Scientist: This site mixes charged side chains, aromatic rings and exposed strand backbone, and a binder must compensate for the water it displaces from them. The target is a ribbon-helix-helix CopG domain-containing protein from unclassified Caudoviricetes, and the binder is an antibody Fv, numbered sequentially along each chain.

Target: MTGIRVYTLLTPGQKAELTALAAKLDRSVSYLIGRAIKDHIGGRARYSSAEATKKVFTRTDKETADRVKAVAAANSVHEWEVVNAAVETYLEAQN

Starting design: VH: EVQLQESGAELMKPGASVKISCKATGYTFTDHYIEWIKQRPGHSLEWIGEIDPGDGITYYNEKVKGKVTFTADASSNTAYMQLSSLTSEDSAVYYCARLYLGLDYWGQGTTLTVSS VL: DIELTQSPATLSVTPGDSVSLSCRASQSVRDEFHWYQQKSHESPRLLIKYASTLDSGIPSRFSGSGSGTDFTLSINSVETEDFGVYFCQQGYIVPETFGGGTKLDIK

Predicted complex (target, then binder):
Amino acid sequence: MTGIRVYTLLTPGQKAELTALAAKLDRSVSYLIGRAIKDHIGGRARYSSAEATKKVFTRTDKETADRVKAVAAANSVHEWEVVNAAVETYLEAQN
Amino acid sequence: EVQLQESGAELMKPGASVKISCKATGYTFTDHYIEWIKQRPGHSLEWIGEIDPGDGITYYNEKVKGKVTFTADASSNTAYMQLSSLTSEDSAVYYCARLYLGLDYWGQGTTLTVSS
Amino acid sequence: DIELTQSPATLSVTPGDSVSLSCRASQSVRDEFHWYQQKSHESPRLLIKYASTLDSGIPSRFSGSGSGTDFTLSINSVETEDFGVYFCQQGYIVPETFGGGTKLDIK
């Protein structure tokens, strides 16, 4: 099943970096968030950023959305924080 | 100011095809999905689907499979919906809307009339 | 598909009355739930996003509450400009769906 909306909040810096990467790859920010979730979920020890204010979103499949939910529950954090951490890891891997 | 401007009303015969446009101004076109919504008299609002104008990825309501095609042209900031094999069931007002925090801006609507 | 059931279908009131409109989802839509107002011959207008946040420029007499499957739109002291049809909408799962609408009429 596809078409499940998943969102995160990004810092202005994260948003700018992701936007630049999307332009470089001829892709959308939404697409890159989807890749970040699929490739990097669950790899972080810490979650949340007090400065994350820019809401962005993607659509994904049920398996991926369920993994976001499960990781959030296991770490007692919001789903958007799990996605934020995945995006941060993705951006680091691109450097 | 954000604005979505749709193309004008259409009077079509059964079996024809039509392409409705939605020109976006006042924001970065590729940052937000464009959603398409149908409203027939006596019926509620019906989601037709959406397009990510950044890379052309689309999601369609299964009910319109094979009838509707979305495209987007980032160089003109314009989204398009093509309806094919028109029937009287396609007579409706068609809206485009921007997805941000909810559907926060809507086009003025395009009235399509399909009449023999 | 997620069915949104709005009630009542029609609500007749006098300006100054306070009202509540109900929308029930057949399964959880998380917070991807929004309310729209449509006046005669106009496009829908976003009123309330994410169940409870007023959109910019919407009067404070409007409020929203609920989560998961049960949602309520409240109008405190209805004004003549508020008459029209109100739709709930979920954007969580494809296909996105709207409720059947509640018509707010003058008594």

Colleague: Every structure and binding outcome here is computed, not measured. At the start, heavy-chain Glu50 and light-chain Glu96 form salt bridges with target Arg5 and Arg59, and heavy-chain Glu35 also pairs with that Arg5.

Scientist: Say we engineer in heavy-chain Asp52Gln and Asp55Met. Gain, loss, or no real change?

Colleague: A large predicted loss. Asp52 hydrogen-bonds to target Ser28, and Asp55 grazes the same loop. The variant cannot be placed reliably, so its contacts offer no explanation.

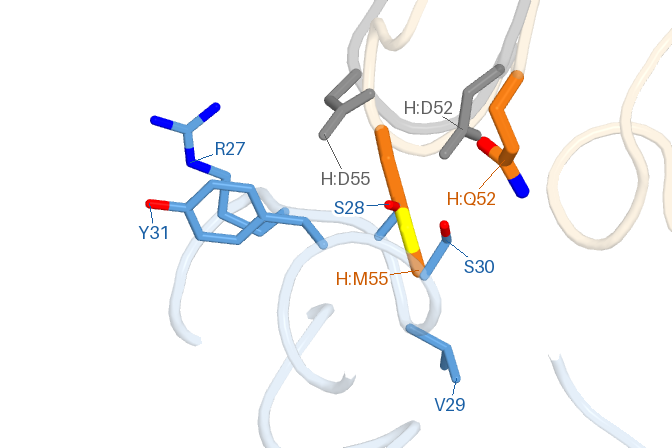
Heavy-chain Asp52Gln and Asp55Met are overlaid on the earlier pose near target Arg27, Ser28 and Tyr31, with old side chains gray, new ones orange and target residues blue. Here and below, any dashes link polar atoms that lie close in one sampled model; some don't hold up in repeat predictions, and the text doesn't count them.

Scientist: Could heavy-chain Asp31Glu with light-chain Glu32Tyr cost the binder some grip?

Colleague: No, the predicted grip tightens, making this the running best. Glu32 only brushes target Arg5 and Tyr7, whereas Tyr32 lies against target Arg5 and Phe57 and hydrogen-bonds to the Tyr7 backbone. Heavy-chain Glu31 stays peripheral. The ring plausibly helps, but the pose shifts and neither mutation is tested alone.

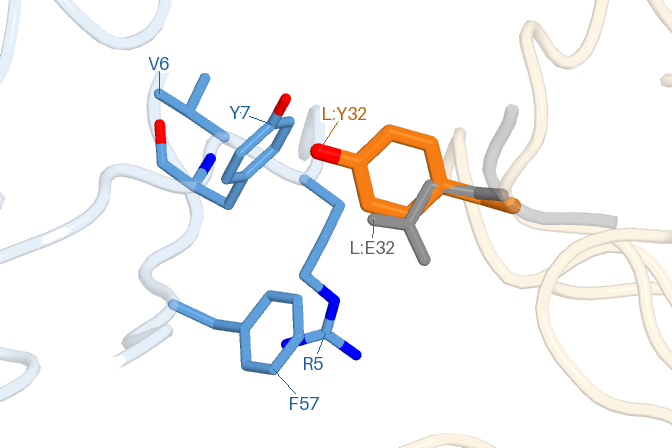
Light-chain Glu32Tyr is shown with target Arg5, Tyr7 and Phe57.

Scientist: Does heavy-chain Tyr33Trp tend to improve or spoil binding?

Colleague: It improves predicted binding and is carried forward. Tryptophan keeps the hydrogen bond and packing with target Ser30 and also reaches target Phe57, so its larger ring probably covers more nonpolar surface.

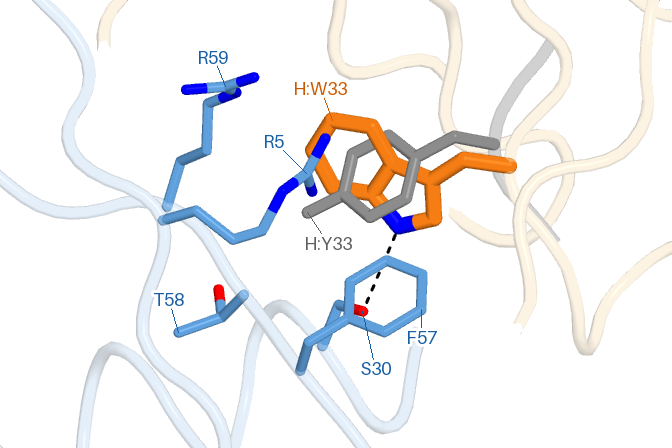
Heavy-chain Tyr33Trp is shown with target Ser30, Phe57 and Arg59.

Scientist: Is light-chain Tyr32Arg with Tyr92Leu a gain-of-affinity pair?

Colleague: No, predicted affinity falls sharply. The old tyrosines cover target Ile4, Arg5 and Tyr7, and the variant has no dependable pose. Losing both rings and adding positive charge near target Arg5 could each contribute.

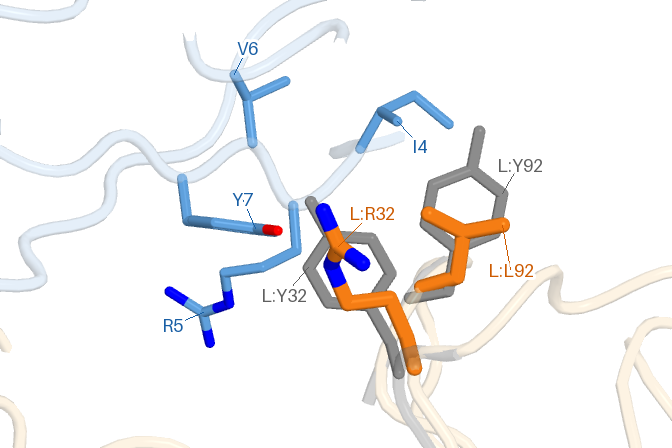
Light-chain Tyr32Arg and Tyr92Leu are overlaid on the earlier pose near target Ile4, Arg5 and Tyr7.

Scientist: Should heavy-chain Leu99Met and light-chain Phe33Leu go into affinity maturation?

Colleague: They are optional; predicted binding is about the same, so the running best stands. Met99 keeps leucine's contact with target Phe57 and adds target Arg5, without evident benefit. Light-chain position 33 makes no lasting contact either way.

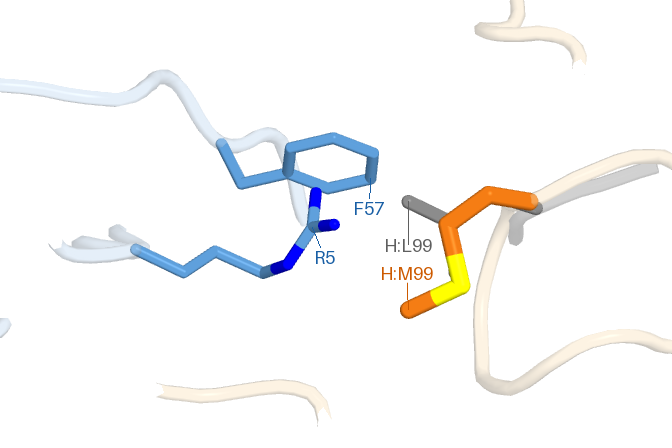
Heavy-chain Leu99Met is shown with target Arg5 and Phe57.

Scientist: I'm thinking about heavy-chain Asp55Leu with light-chain Arg30Tyr. Worth it?

Colleague: Probably not; binding is predicted to fall steeply. In the running best, Asp55 forms a salt bridge with target Arg27 and hydrogen bonds with target Ser28, while leucine merely rests against that arginine. Tyr30 gives up a salt bridge to target Glu79 and hardly reaches target Lys69. The lost polar contacts are the likely cost.

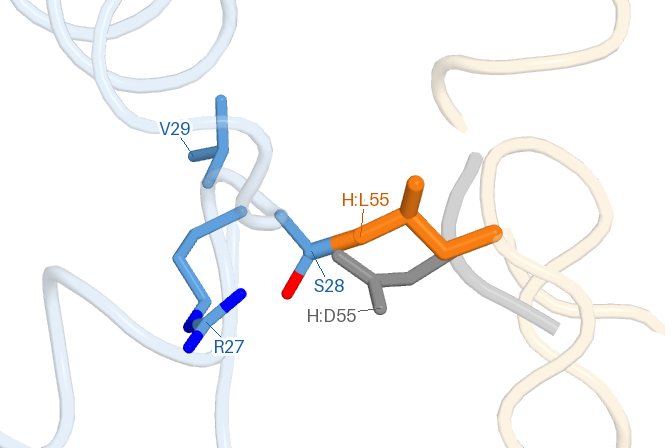
Heavy-chain Asp55Leu is shown near target Arg27 and Ser28, with the old binder overlaid on the new pose.

Scientist: Say we introduce heavy-chain Asp52Arg and light-chain Tyr32Phe. Gain, loss, or no real change?

Colleague: A large loss is predicted. Arg52 trades a hydrogen bond with target Ser28 for others with target Ser30 and Thr58, while heavy-chain Asp55 loses its salt bridge. Phe32 still lies along the target strand but no longer hydrogen-bonds to it. This trial alone cannot separate the two mutations.

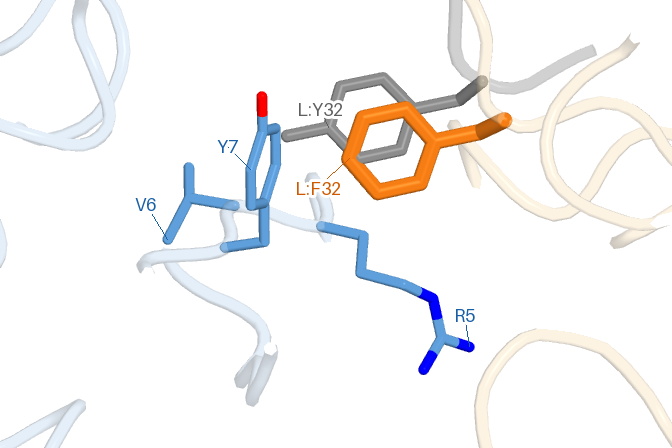
Light-chain Tyr32Phe is shown with target Arg5, Val6 and Tyr7.

Scientist: Could light-chain Val94Ile loosen the grip?

Colleague: No, the modelled grip stays much as before, and valine remains. Both residues touch target Gly3 and Arg59, and their hydrogen bond to that glycine joins two backbones, so it needs no extra side-chain carbon.

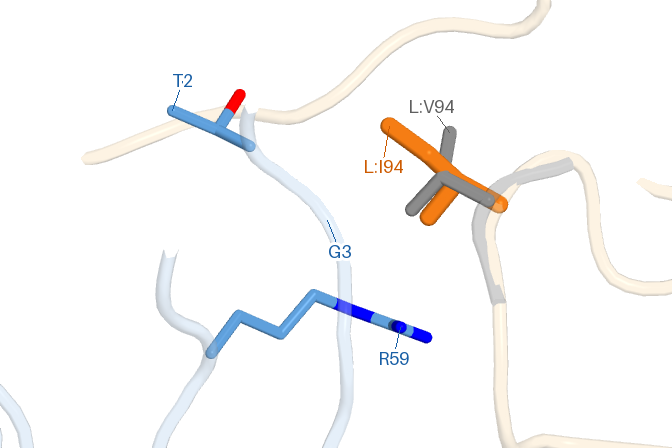
Light-chain Val94Ile is shown with target Gly3 and Arg59.

Scientist: Does light-chain Tyr32Phe alone improve or spoil binding?

Colleague: It is predicted to do neither, so tyrosine stays. Phenylalanine loses the hydrogen bonds to the target backbone but lies against Arg5, Val6 and Tyr7 there. The ring seems to matter more than the hydroxyl, which points to heavy-chain Asp52Arg as the cause of the earlier pair's loss.

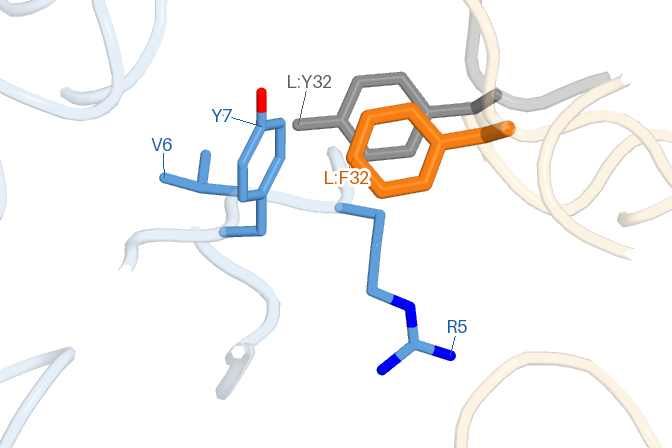
Light-chain Tyr32Phe is shown beside target Arg5, Val6 and Tyr7.

Scientist: Do heavy-chain Gly54Asp and Leu99Phe together raise affinity?

Colleague: No, they greatly reduce predicted affinity. Gly54 skims target Arg27 and Ser28, and Leu99 meets target Phe57. Replacing glycine might strain the loop, or phenylalanine might crowd the interface, but there is no trustworthy new pose to check.

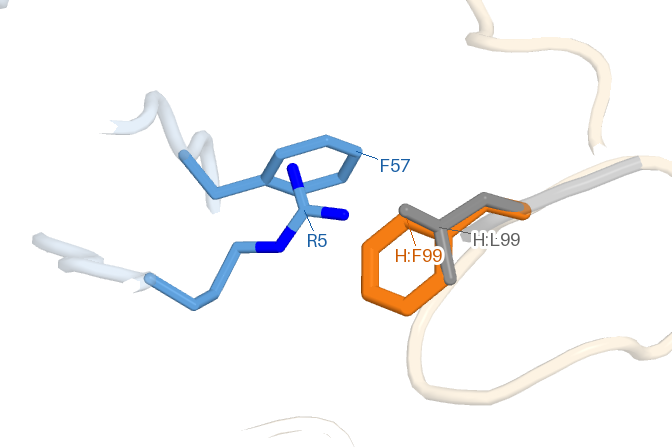
Heavy-chain Leu99Phe is overlaid on the earlier pose near target Arg5 and Phe57.

Scientist: Should light-chain Ile93Ala and Val94Ile go into maturation?

Colleague: No; they are predicted to undermine binding. Ile93 sits against target Ile4, which alanine scarcely reaches, and some heavy-chain packing with target Tyr31 and Phe57 disappears. Since Val94Ile alone is neutral, shortening position 93 is the likely cause.

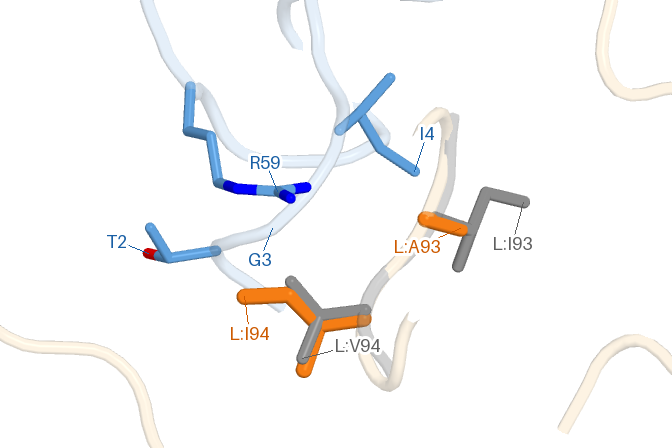
Light-chain Ile93Ala and Val94Ile are shown with target Gly3, Ile4 and Arg59.

Scientist: What about light-chain Gly91Pro with Glu96Met? Worth it?

Colleague: Probably not; much weaker binding is expected, and no reliable pose emerges. Methionine cannot replace Glu96's salt bridges to target Arg5 and Arg59. Proline may also distort the backbone through which Gly91 hydrogen-bonds to the latter.

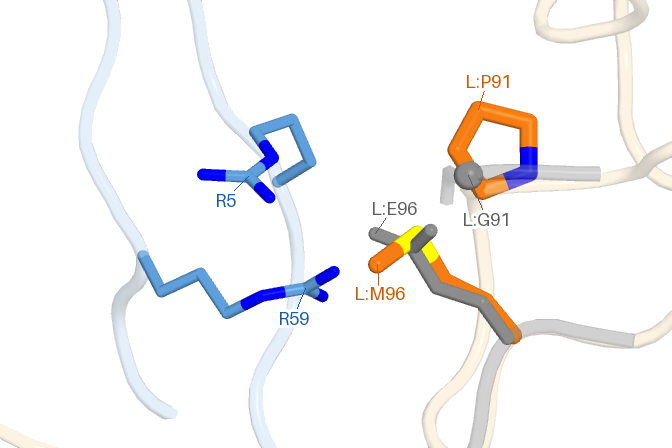
Light-chain Gly91Pro and Glu96Met are overlaid on the earlier pose near target Arg5 and Arg59.

Scientist: Say we add heavy-chain Leu99Asn and light-chain Gly91Asp. Gain, loss, or no real change?

Colleague: A predicted gain, and both join the running best. Asp91 keeps the backbone hydrogen bond to target Arg59 and adds a salt bridge to target Arg5. Asn99 still touches target Phe57, and light-chain Asp31 now engages target Tyr7. The new charge pair is a plausible reason, though neither mutation is isolated.

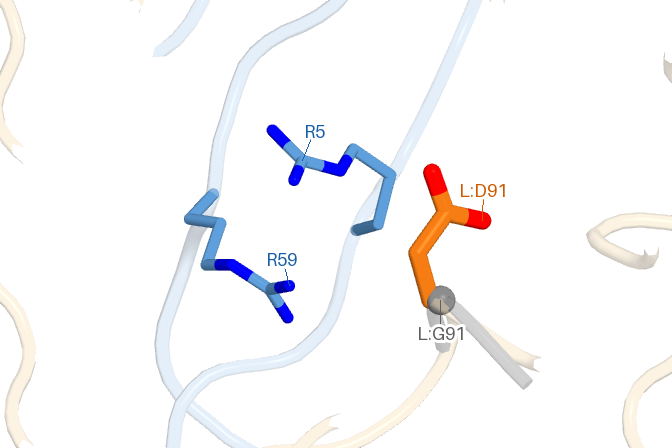
Light-chain Gly91Asp is shown with target Arg5 and Arg59.

Scientist: Could light-chain Asp91Lys cost some grip?

Colleague: Yes, the predicted grip loosens drastically, leaving no credible pose. The salt bridge to target Arg5 cannot survive, and lysine is probably repelled by both nearby target arginines.

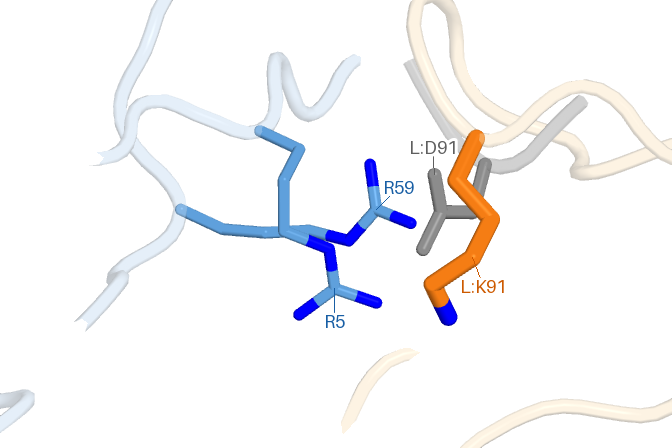
Light-chain Asp91Lys is overlaid on the earlier pose near target Arg5 and Arg59.

Scientist: Do heavy-chain Asp55Phe and light-chain Asp91Phe improve or spoil binding?

Colleague: They are predicted to spoil it badly. The aspartates pair with target Arg27 and Arg5 respectively, which bulky neutral rings cannot do through salt bridges. That may explain it, but the variant's placement is too uncertain to read.

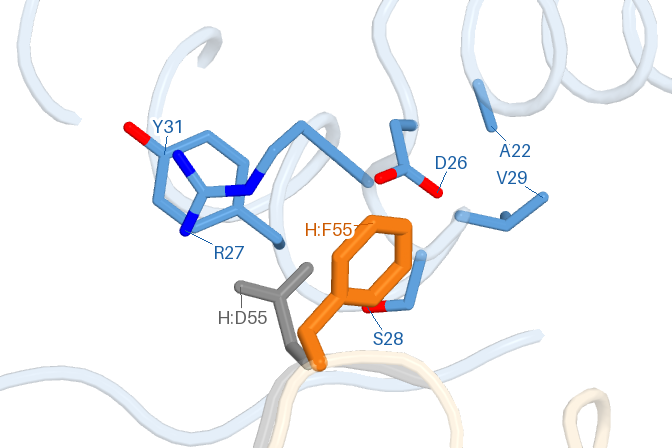
Heavy-chain Asp55Phe is overlaid on the earlier pose near target Arg27, Ser28 and Tyr31.

Scientist: Is light-chain Arg30Trp a gain-of-affinity mutation?

Colleague: No, predicted affinity is essentially unchanged, so arginine stays. It pairs with target Glu79 but sits near the positive target Lys69. Tryptophan gives up both attraction and repulsion and leans against that lysine, perhaps an even trade.

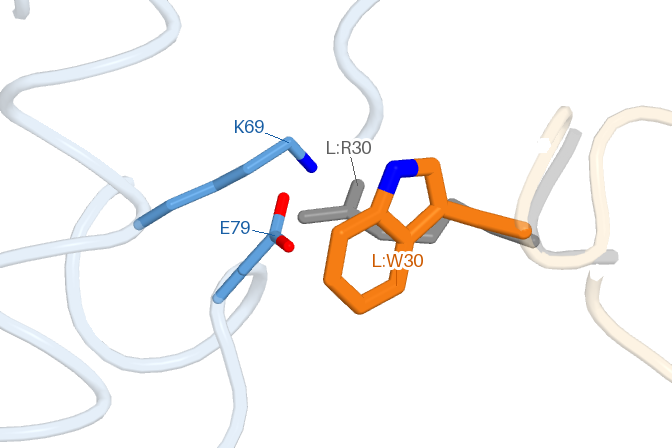
Light-chain Arg30Trp is shown with target Lys69 and Glu79.

Scientist: Which design comes out best overall?

Colleague: The one carrying heavy-chain Asp31Glu, Tyr33Trp and Leu99Asn with light-chain Glu32Tyr and Gly91Asp. It is predicted to bind far better than the start, with a confidently modelled interface.

Final design: VH: EVQLQESGAELMKPGASVKISCKATGYTFTEHWIEWIKQRPGHSLEWIGEIDPGDGITYYNEKVKGKVTFTADASSNTAYMQLSSLTSEDSAVYYCARNYLGLDYWGQGTTLTVSS VL: DIELTQSPATLSVTPGDSVSLSCRASQSVRDYFHWYQQKSHESPRLLIKYASTLDSGIPSRFSGSGSGTDFTLSINSVETEDFGVYFCQQDYIVPETFGGGTKLDIK

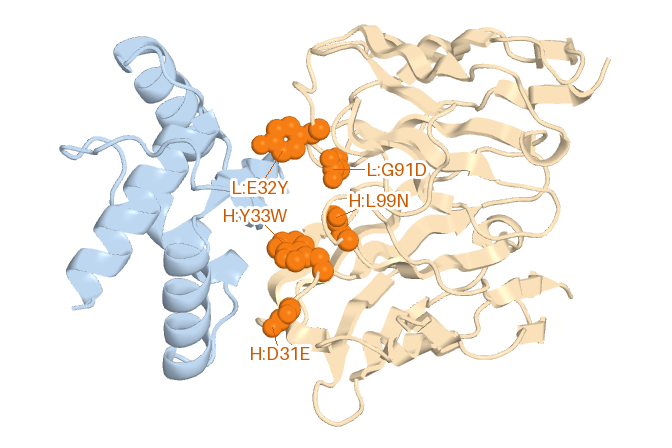
The whole final complex shows the target in pale blue and the binder in pale orange, with side chains that differ from the start as orange spheres.

Scientist: What does this target want from a binder?

Colleague: The predictions favor acids around target Arg5 and Arg59, supplied by heavy-chain Glu35 and Glu50 and light-chain Asp91 and Glu96. They also favor the short acids heavy-chain Asp52 and Asp55 at the target loop bearing Arg27 and Ser28.

Around those charges, they favor tryptophan at heavy-chain 33, an aromatic ring at light-chain 32, and a substantial nonpolar side chain at light-chain 93 against target Ile4. Light-chain Tyr92 and Val94 hold the target backbone to backbone. Light-chain 30 accepts tryptophan, light-chain 94 isoleucine, and heavy-chain 99 methionine or asparagine.

They disfavor positive charge at light-chain 91, and probably arginine at heavy-chain 52 and alanine at light-chain 93. Replacing the acids that pair with target arginines by nonpolar residues also fares poorly, although that evidence comes only from paired mutations.